Minibinder substitutions against a Flavobacteriaceae LVIVD repeat-containing protein

The target is an LVIVD repeat-containing protein from Flavobacteriaceae.

Target sequence: MKKLVLIILCFSLTSCNFGNWGDNTTTDPVWSRYNPITLTTAEFENSIEIQEGKVMIESSKIYIIGDYIFINDKRSGFHIFDNTDNSNPVKKKFLKAPGATDIAIRNNTLYINQATDLVVLNLDYTNFDIEIKKRLKNVFPELRSPDGEYFFEENKVVIKWVEK

Starting binder sequence: SELKMREVKDLARRHVRLEGAKQHVLGEAANYERAVAQGDGEAASYYLPRVIAALDDAQGFIPDQHLERAQRLLFEVMVDLVAQ

A model of the two together, with the target as the first chain:
Amino acid sequence: MKKLVLIILCFSLTSCNFGNWGDNTTTDPVWSRYNPITLTTAEFENSIEIQEGKVMIESSKIYIIGDYIFINDKRSGFHIFDNTDNSNPVKKKFLKAPGATDIAIRNNTLYINQATDLVVLNLDYTNFDIEIKKRLKNVFPELRSPDGEYFFEENKVVIKWVEK
Amino acid sequence: SELKMREVKDLARRHVRLEGAKQHVLGEAANYERAVAQGDGEAASYYLPRVIAALDDAQGFIPDQHLERAQRLLFEVMVDLVAQ
Repeated sequence: MKKLVLIILCFSLTSCNFGNWGDNTTTDPVWSRYNPITLTTAEFENSIEIQEGKVMIESSKIYIIGDYIFINDKRSGFHIFDNTDNSNPVKKKFLKAPGATDIAIRNNTLYINQATDLVVLNLDYTNFDIEIKKRLKNVFPELRSPDGEYFFEENKVVIKWVEK
Repeated sequence: SELKMREVKDLARRHVRLEGAKQHVLGEAANYERAVAQGDGEAASYYLPRVIAALDDAQGFIPDQHLERAQRLLFEVMVDLVAQ
């Protein structure tokens, strides 16, 4: 208990002002190659939802969880396949999660990184209802461009960077 | 061939910076993991912000694809802390 309290205090101190890192963003290169894709904070925090299966655009990490396969569509969400028959995975749904790259399961609870946040959720695999249990805000570093650029605007969250 | 040499020098310089940043992130992560394994909550509290800062610094120099392992490590650490 006391160890966890100390860790929480450290997070509080570090999570409040990641945006202030950008005080030295005057290094905007003439050759900027990337544009930030952003959501308002409200859009971002309400953006997790189950959608119908859709075309994979930028497939990335693969996660096997029980009889299901989750395939990250980089910083957009996770494609969900029913893998009850390992020789014939069946596409089911898409878990929209702008900014996400990683997913984990502990005691039947799902955890995803959504940009700067850790989101804790339950998924009902019979009807694909989701329940957001908790959002831990600003526990991960803000996303920078591949060239090291950052973007700051109050009430905006960078979910990905794309080539110009 | 002058263009070729410039490309080789640029690649070598980026490689050195990439490996240095990766080793720094992994080093701080190892310090954190050691503290947890020893039950040293004070050391764990000291190292976790350092892992976060090291990862952020590395992002400023190198693309996400080269940091995926360290990002996964930080993610797993945070999941385990919350799942307790």

All structures and outcomes here are computed predictions, not measurements.

1. Ser45Arg is predicted to bind more weakly than the starting sequence. On binder helix 3, serine grazes the target's Lys3, while arginine grazes its Leu4 and the binder shifts. The longer, charged side chain finds no salt bridge, so it seems to offer little here.

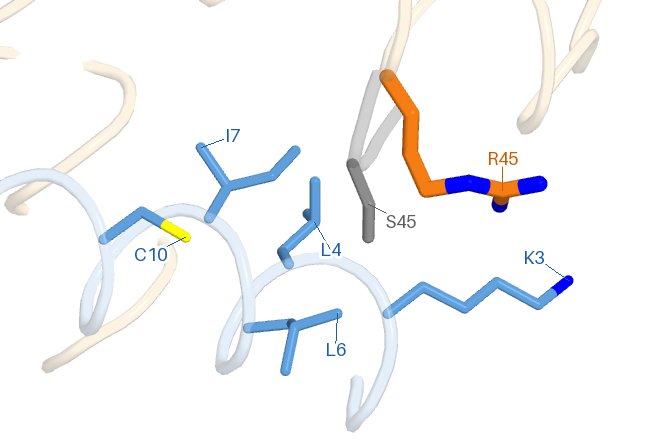
Ser45Arg near target Lys3 and Leu4, with the old side chain gray, the new one orange and target residues blue. Dashes in these pictures mark polar contacts in a single prediction; some don't hold up in repeat predictions, and the text doesn't count them.

2. Predicted affinity is lower for Lys9Arg/Leu48Phe/Pro63Asp. Of the original residues, only Leu48 on helix 3 reaches the target, brushing its Ile7. The mutant cannot be placed reliably, and the contacts do not show which substitution is responsible.

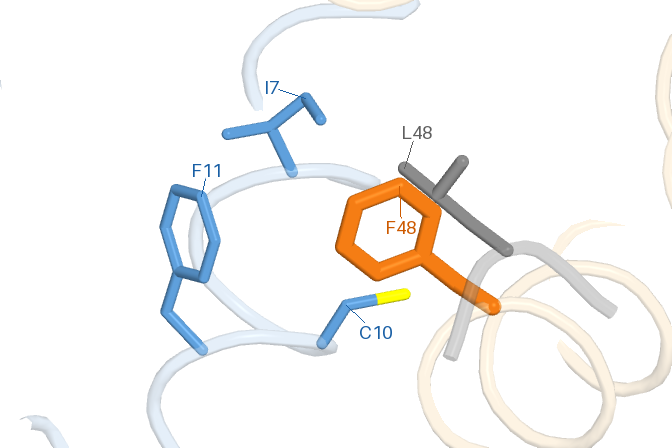
Leu48Phe beside target Ile7, Cys10 and Phe11.

3. Met78Leu is predicted to diminish binding. Both side chains on helix 4 rest against target Val139 and Phe140, but the binder shifts and its Phe75 also meets that phenylalanine. Branched leucine may fit this arrangement less easily than flexible methionine, although no lost contact explains the result.

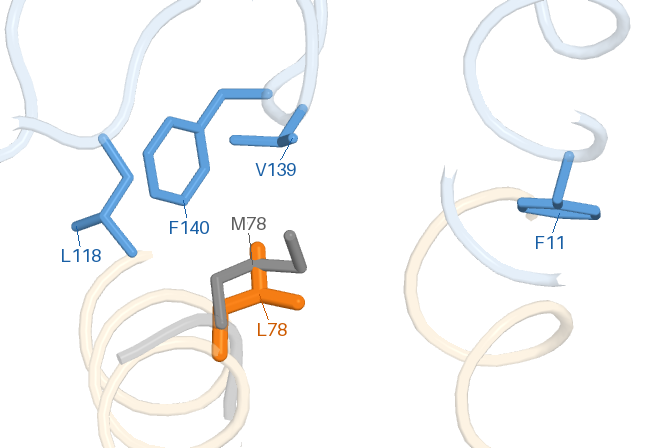
Met78Leu with target Leu118, Val139 and Phe140.

4. With Leu48Phe/Pro49Lys/Gln59Glu, predicted binding is reduced. Binder positions 48 and 49 let go of target Ile7 and Cys10, and loop residue 59 moves its hydrogen bond from the backbone of target Glu142 to that of Arg144. In the shifted complex, binder Glu68 gains a salt bridge to target Lys74, while binder Val82 loses target Leu136. No single substitution can be blamed.

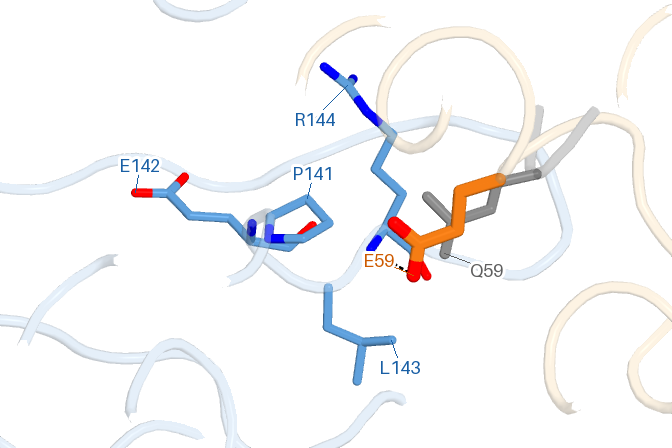
Gln59Glu alongside target Glu142, Leu143 and Arg144.

5. Val79Ala is predicted to bind far more weakly. Val79 on binder helix 4 nestles against target Arg106 and Tyr111, and with alanine no dependable binding position emerges. Valine's two methyl groups probably fill space that alanine leaves empty.

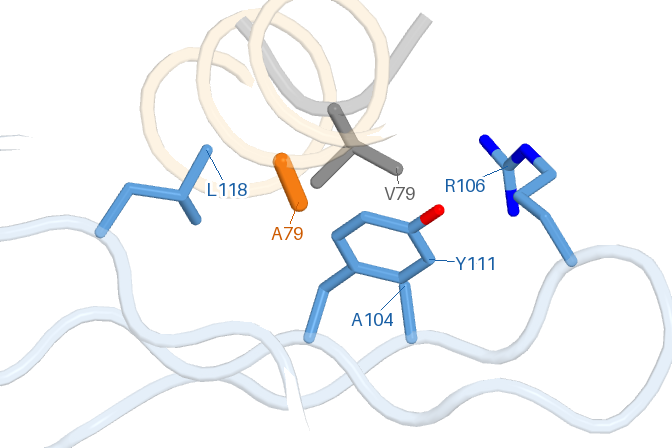
Val79Ala overlaid on the parent complex, near target Arg106 and Tyr111.

6. Predicted affinity is also much lower for Val79Asp. Aspartate might seem a natural partner for target Arg106, yet the binder's placement again becomes uncertain. Together with the alanine result, this suggests that the site needs nonpolar bulk against the arginine's stem and the ring of target Tyr111.

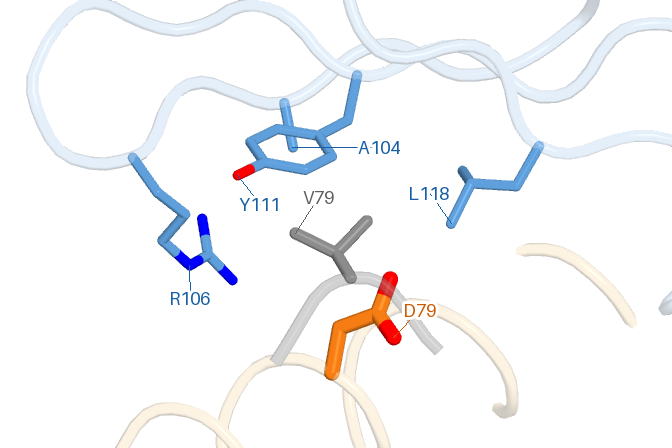
Val79Asp overlaid on the parent complex, near target Arg106 and Tyr111.

7. Tyr32Phe/Leu48Phe/Gln59Glu leaves predicted binding about the same. The binder docks differently, with Phe48 against target Phe140 and Glu59 skimming target Phe18, while position 32 on helix 2 stays out of contact. The new arrangement offers no clear advantage, so the parent sequence is kept.

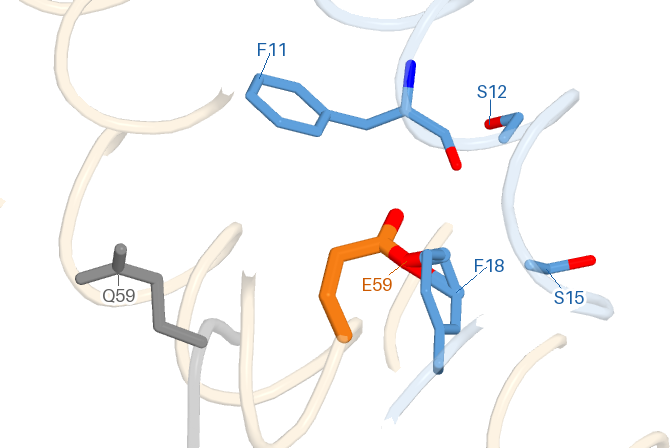
Gln59Glu near target Ser15 and Phe18, with the parent overlaid on the mutant complex.

8. Leu55Arg/Arg72Lys/Phe75Val is predicted to diminish binding sharply. In the parent sequence, Phe75 on helix 4 sits in a pocket formed by target Asp102, Ile103, Ala104, Tyr111, Ile112, Asn113 and Leu118. Binder Arg72 lies against target Tyr63, forms a salt bridge with its Asp102 and hydrogen-bonds to its Ile103 backbone, whereas binder Leu55 only brushes target Pro141. The mutant has no reliable placement. Valine probably underfills the pocket, and lysine may not reproduce arginine's bonding, but their effects are not separated.

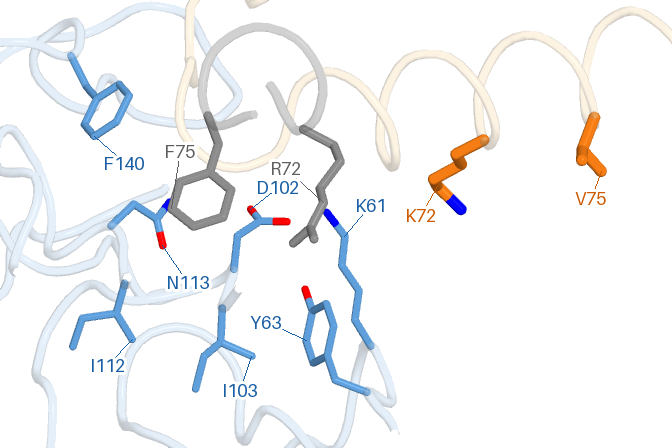
Arg72Lys/Phe75Val overlaid on the parent complex, with target Tyr63, Asp102 and Ile103.

9. Glu76Gln lowers predicted affinity. Glu76 on binder helix 4 makes only glancing contact with target Arg106, yet its neutral counterpart leaves the docking uncertain. The negative charge may help attract that arginine even without a steady salt bridge.

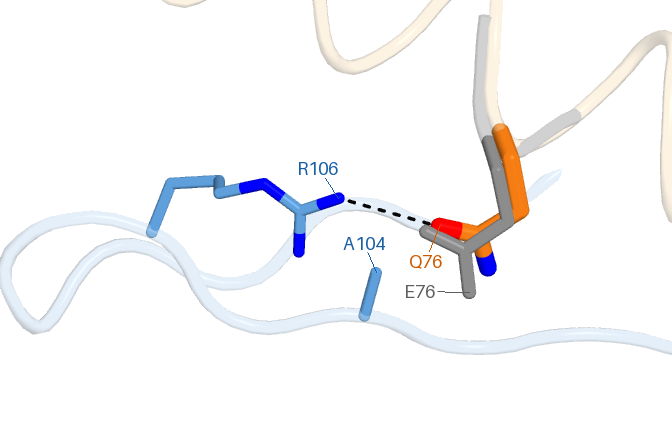
Glu76Gln next to target Ala104 and Arg106.

10. Leu48Arg/Gln59Arg/Asp64Glu is predicted to bind more weakly. In the parent sequence, Gln59 hydrogen-bonds to the backbone of target Glu142 and leans on target Arg144, while Asp64 pairs with target Arg75. Repulsion between the new Arg59 and target Arg144 is plausible, but this triple mutant gives no trustworthy complex in which to check it.

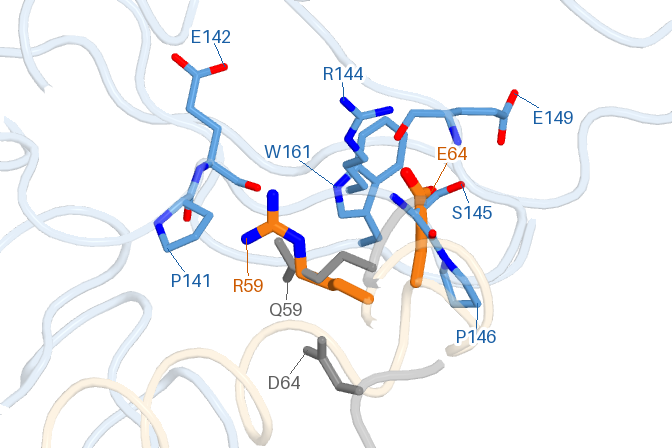
Gln59Arg/Asp64Glu overlaid on the parent complex, with target Glu142 and Arg144.

11. Arg13Glu/Pro49Lys/Val77Ile is predicted to boost binding. None of the new side chains holds a steady target contact, and binder position 49 gives up target Cys10, so their contacts do not explain the gain. Removing proline could steady helix 3, although Pro49Lys was also part of mutant 4, where predicted affinity fell. All three substitutions are carried into the parent sequence.

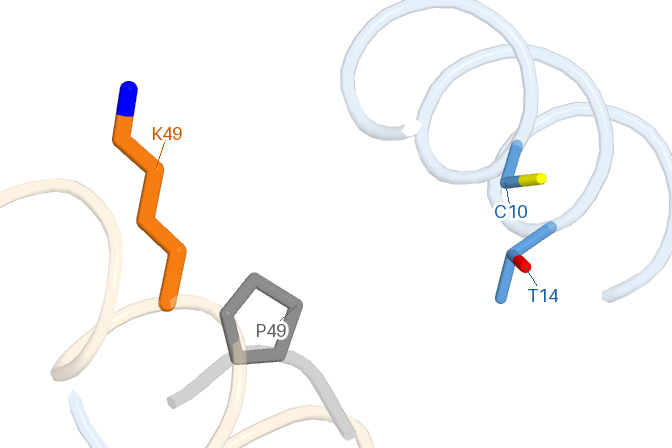
Pro49Lys near target Cys10 and Thr14.

12. Predicted binding is greatly reduced by Phe75Tyr. The parent's phenylalanine fills its pocket on the target's strands and here also reaches target Phe140, whereas the tyrosine mutant cannot be docked with confidence. The only addition is a hydroxyl, which suggests that the pocket poorly accommodates extra length or polarity.

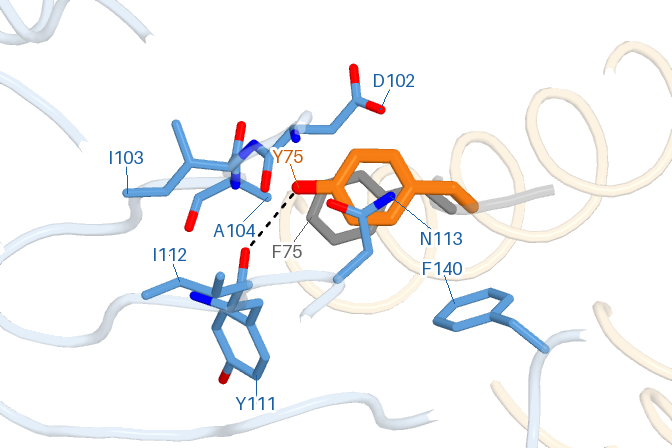
Phe75Tyr among target Ala104, Tyr111, Asn113 and Phe140.

13. Leu18Asp is predicted to bind much more tightly. This binder loop position has no steady target contact before or after, but the binder shifts. Its Lys49 and Ile52 gain contacts with target Val139 and Phe140, respectively, and its Lys4 approaches the like-charged target Arg106. Binder Leu55 releases target Pro141, and binder Gln59 releases target Glu142 and Arg144. The benefit looks indirect, perhaps arising from loop conformation or overall charge. Asp18 joins the parent sequence.

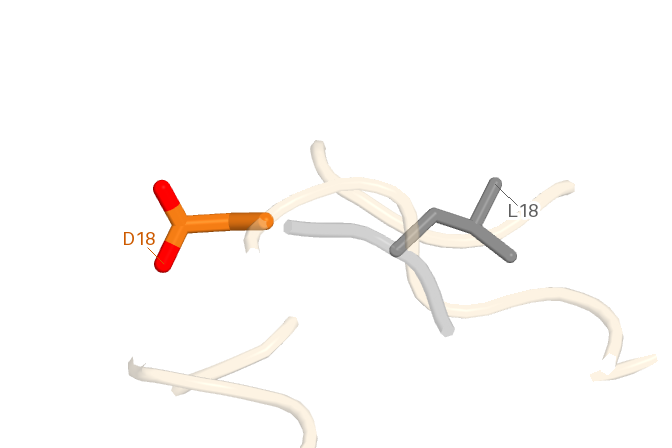
Leu18Asp with the parent overlaid on the mutant complex and no target residue close enough to draw.

14. Asn31Asp makes little difference to predicted affinity. Neither residue on binder helix 2 engages the target, so added negative charge does not appear to help at every position. The substitution is not kept.

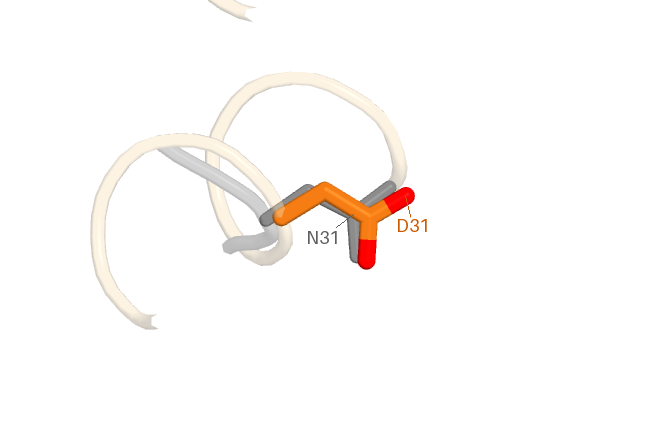
Asn31Asp, with no target residue nearby.

15. Met78Leu, now made in the updated parent sequence, leaves predicted binding essentially unchanged. Methionine only skims target Leu118 and Val139, while leucine sits firmly against both and against target Phe140. Binder Lys49 trades its contact with target Val139 for a hydrogen bond to the backbone of target Asn138. The contrast with mutant 3 suggests that leucine's cost depends on the surrounding sequence and docking. Methionine stays.

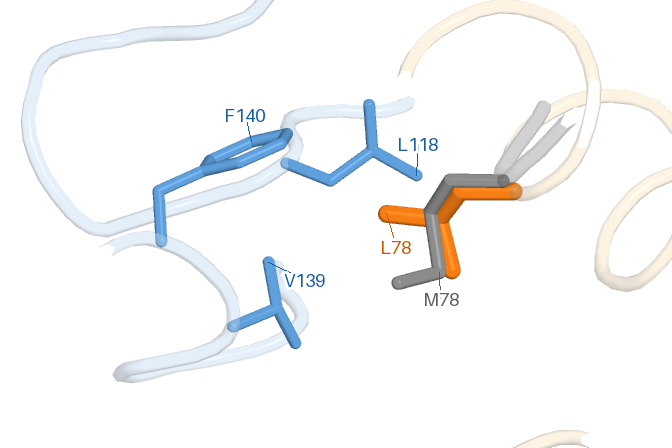
Met78Leu beside target Leu118, Val139 and Phe140.

16. Predicted affinity holds about level with Leu74Ala. Leu74 on binder helix 4 met target Phe140 at the start but has no steady contact in the current parent sequence, which may be why trimming it is tolerated. Binder Met78 settles against target Val139, and the substitution is not carried forward.

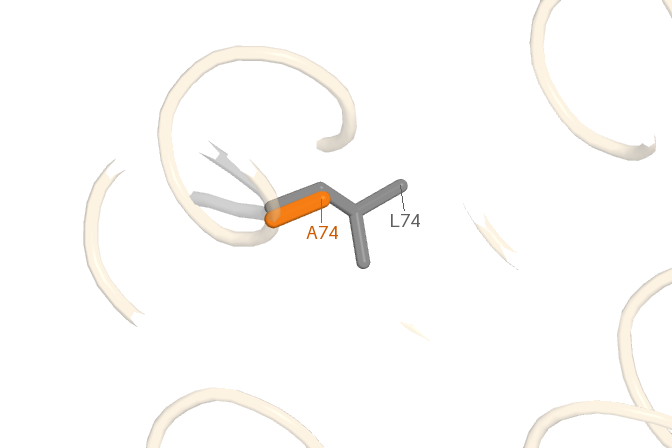
Leu74Ala, with no target residue in range.

17. Lys49Arg/Asp56Glu/Phe75Tyr is predicted to bind more weakly. Binder Arg49 keeps the contact with target Val139, while Glu56 stays against target Pro141 but loses the salt bridge to target Arg144. Binder Tyr75 hydrogen-bonds to the backbones of target Ala104 and Tyr111, yet gives up packing against target Tyr111, Ile112 and Leu118. The new bonds, and a new contact between binder Ala83 and target Tyr111, apparently fail to repay these losses. That agrees with mutant 12, though tyrosine's share is not isolated here.

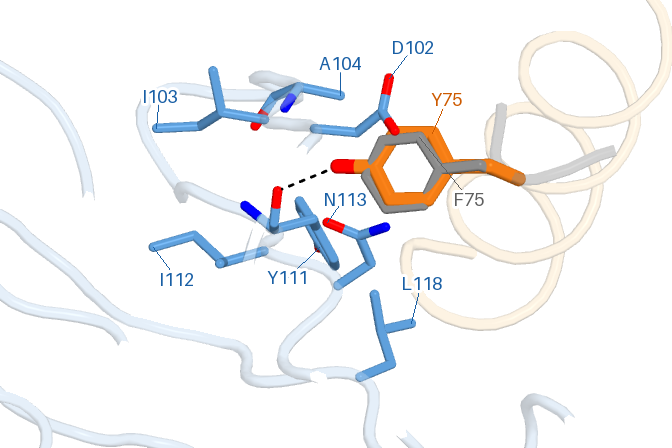
Phe75Tyr among target Ala104, Tyr111, Ile112 and Leu118.

The best design overall is mutant 13, which carries Arg13Glu/Leu18Asp/Pro49Lys/Val77Ile. Its interface is confidently modelled, and its predicted affinity is far higher than that of the starting binder.

Final sequence: SELKMREVKDLAERHVRDEGAKQHVLGEAANYERAVAQGDGEAASYYLKRVIAALDDAQGFIPDQHLERAQRLLFEIMVDLVAQ

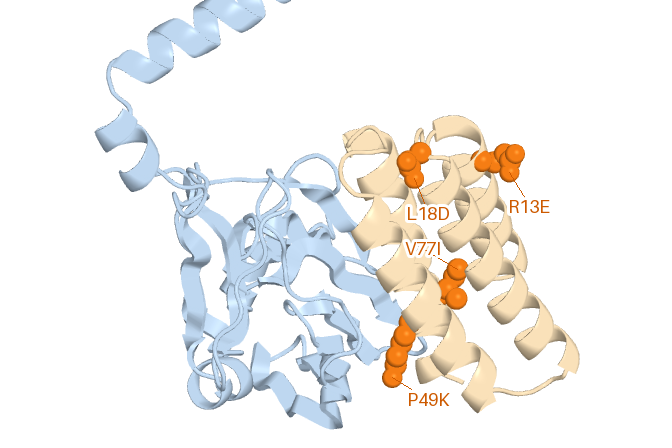
The final complex, with the target pale blue, the binder pale orange and side chains that differ from the start as orange spheres.

The predictions favor a binder that lays helix 4 against the target's strands. On that helix, they favor phenylalanine at 75 for the pocket and a nonpolar side chain such as valine at 79 against target Ala104, Arg106 and Tyr111. The best design also keeps Arg72 for target Tyr63, Asp102 and Ile103, and Val82 for target Tyr111, Leu118 and Leu136. Acidic binder residues appear to suit target Arg106: Asp80 forms a salt bridge with it, and Glu76 fares better than glutamine. On helix 3, Ile52 covers target Phe140 and Pro141, while Asp56 and Asp57 pair with target Arg144, though these three were never tested individually.

The predictions disfavor shrinking or charging binder position 79, adding a hydroxyl at 75 and neutralizing 76, and extra packing at 78 brings no gain. They favor preserving the central contacts together with Asp18 and the Glu13/Lys49/Ile77 set, substitutions at the edge of the interface or away from it whose benefit appears to be indirect.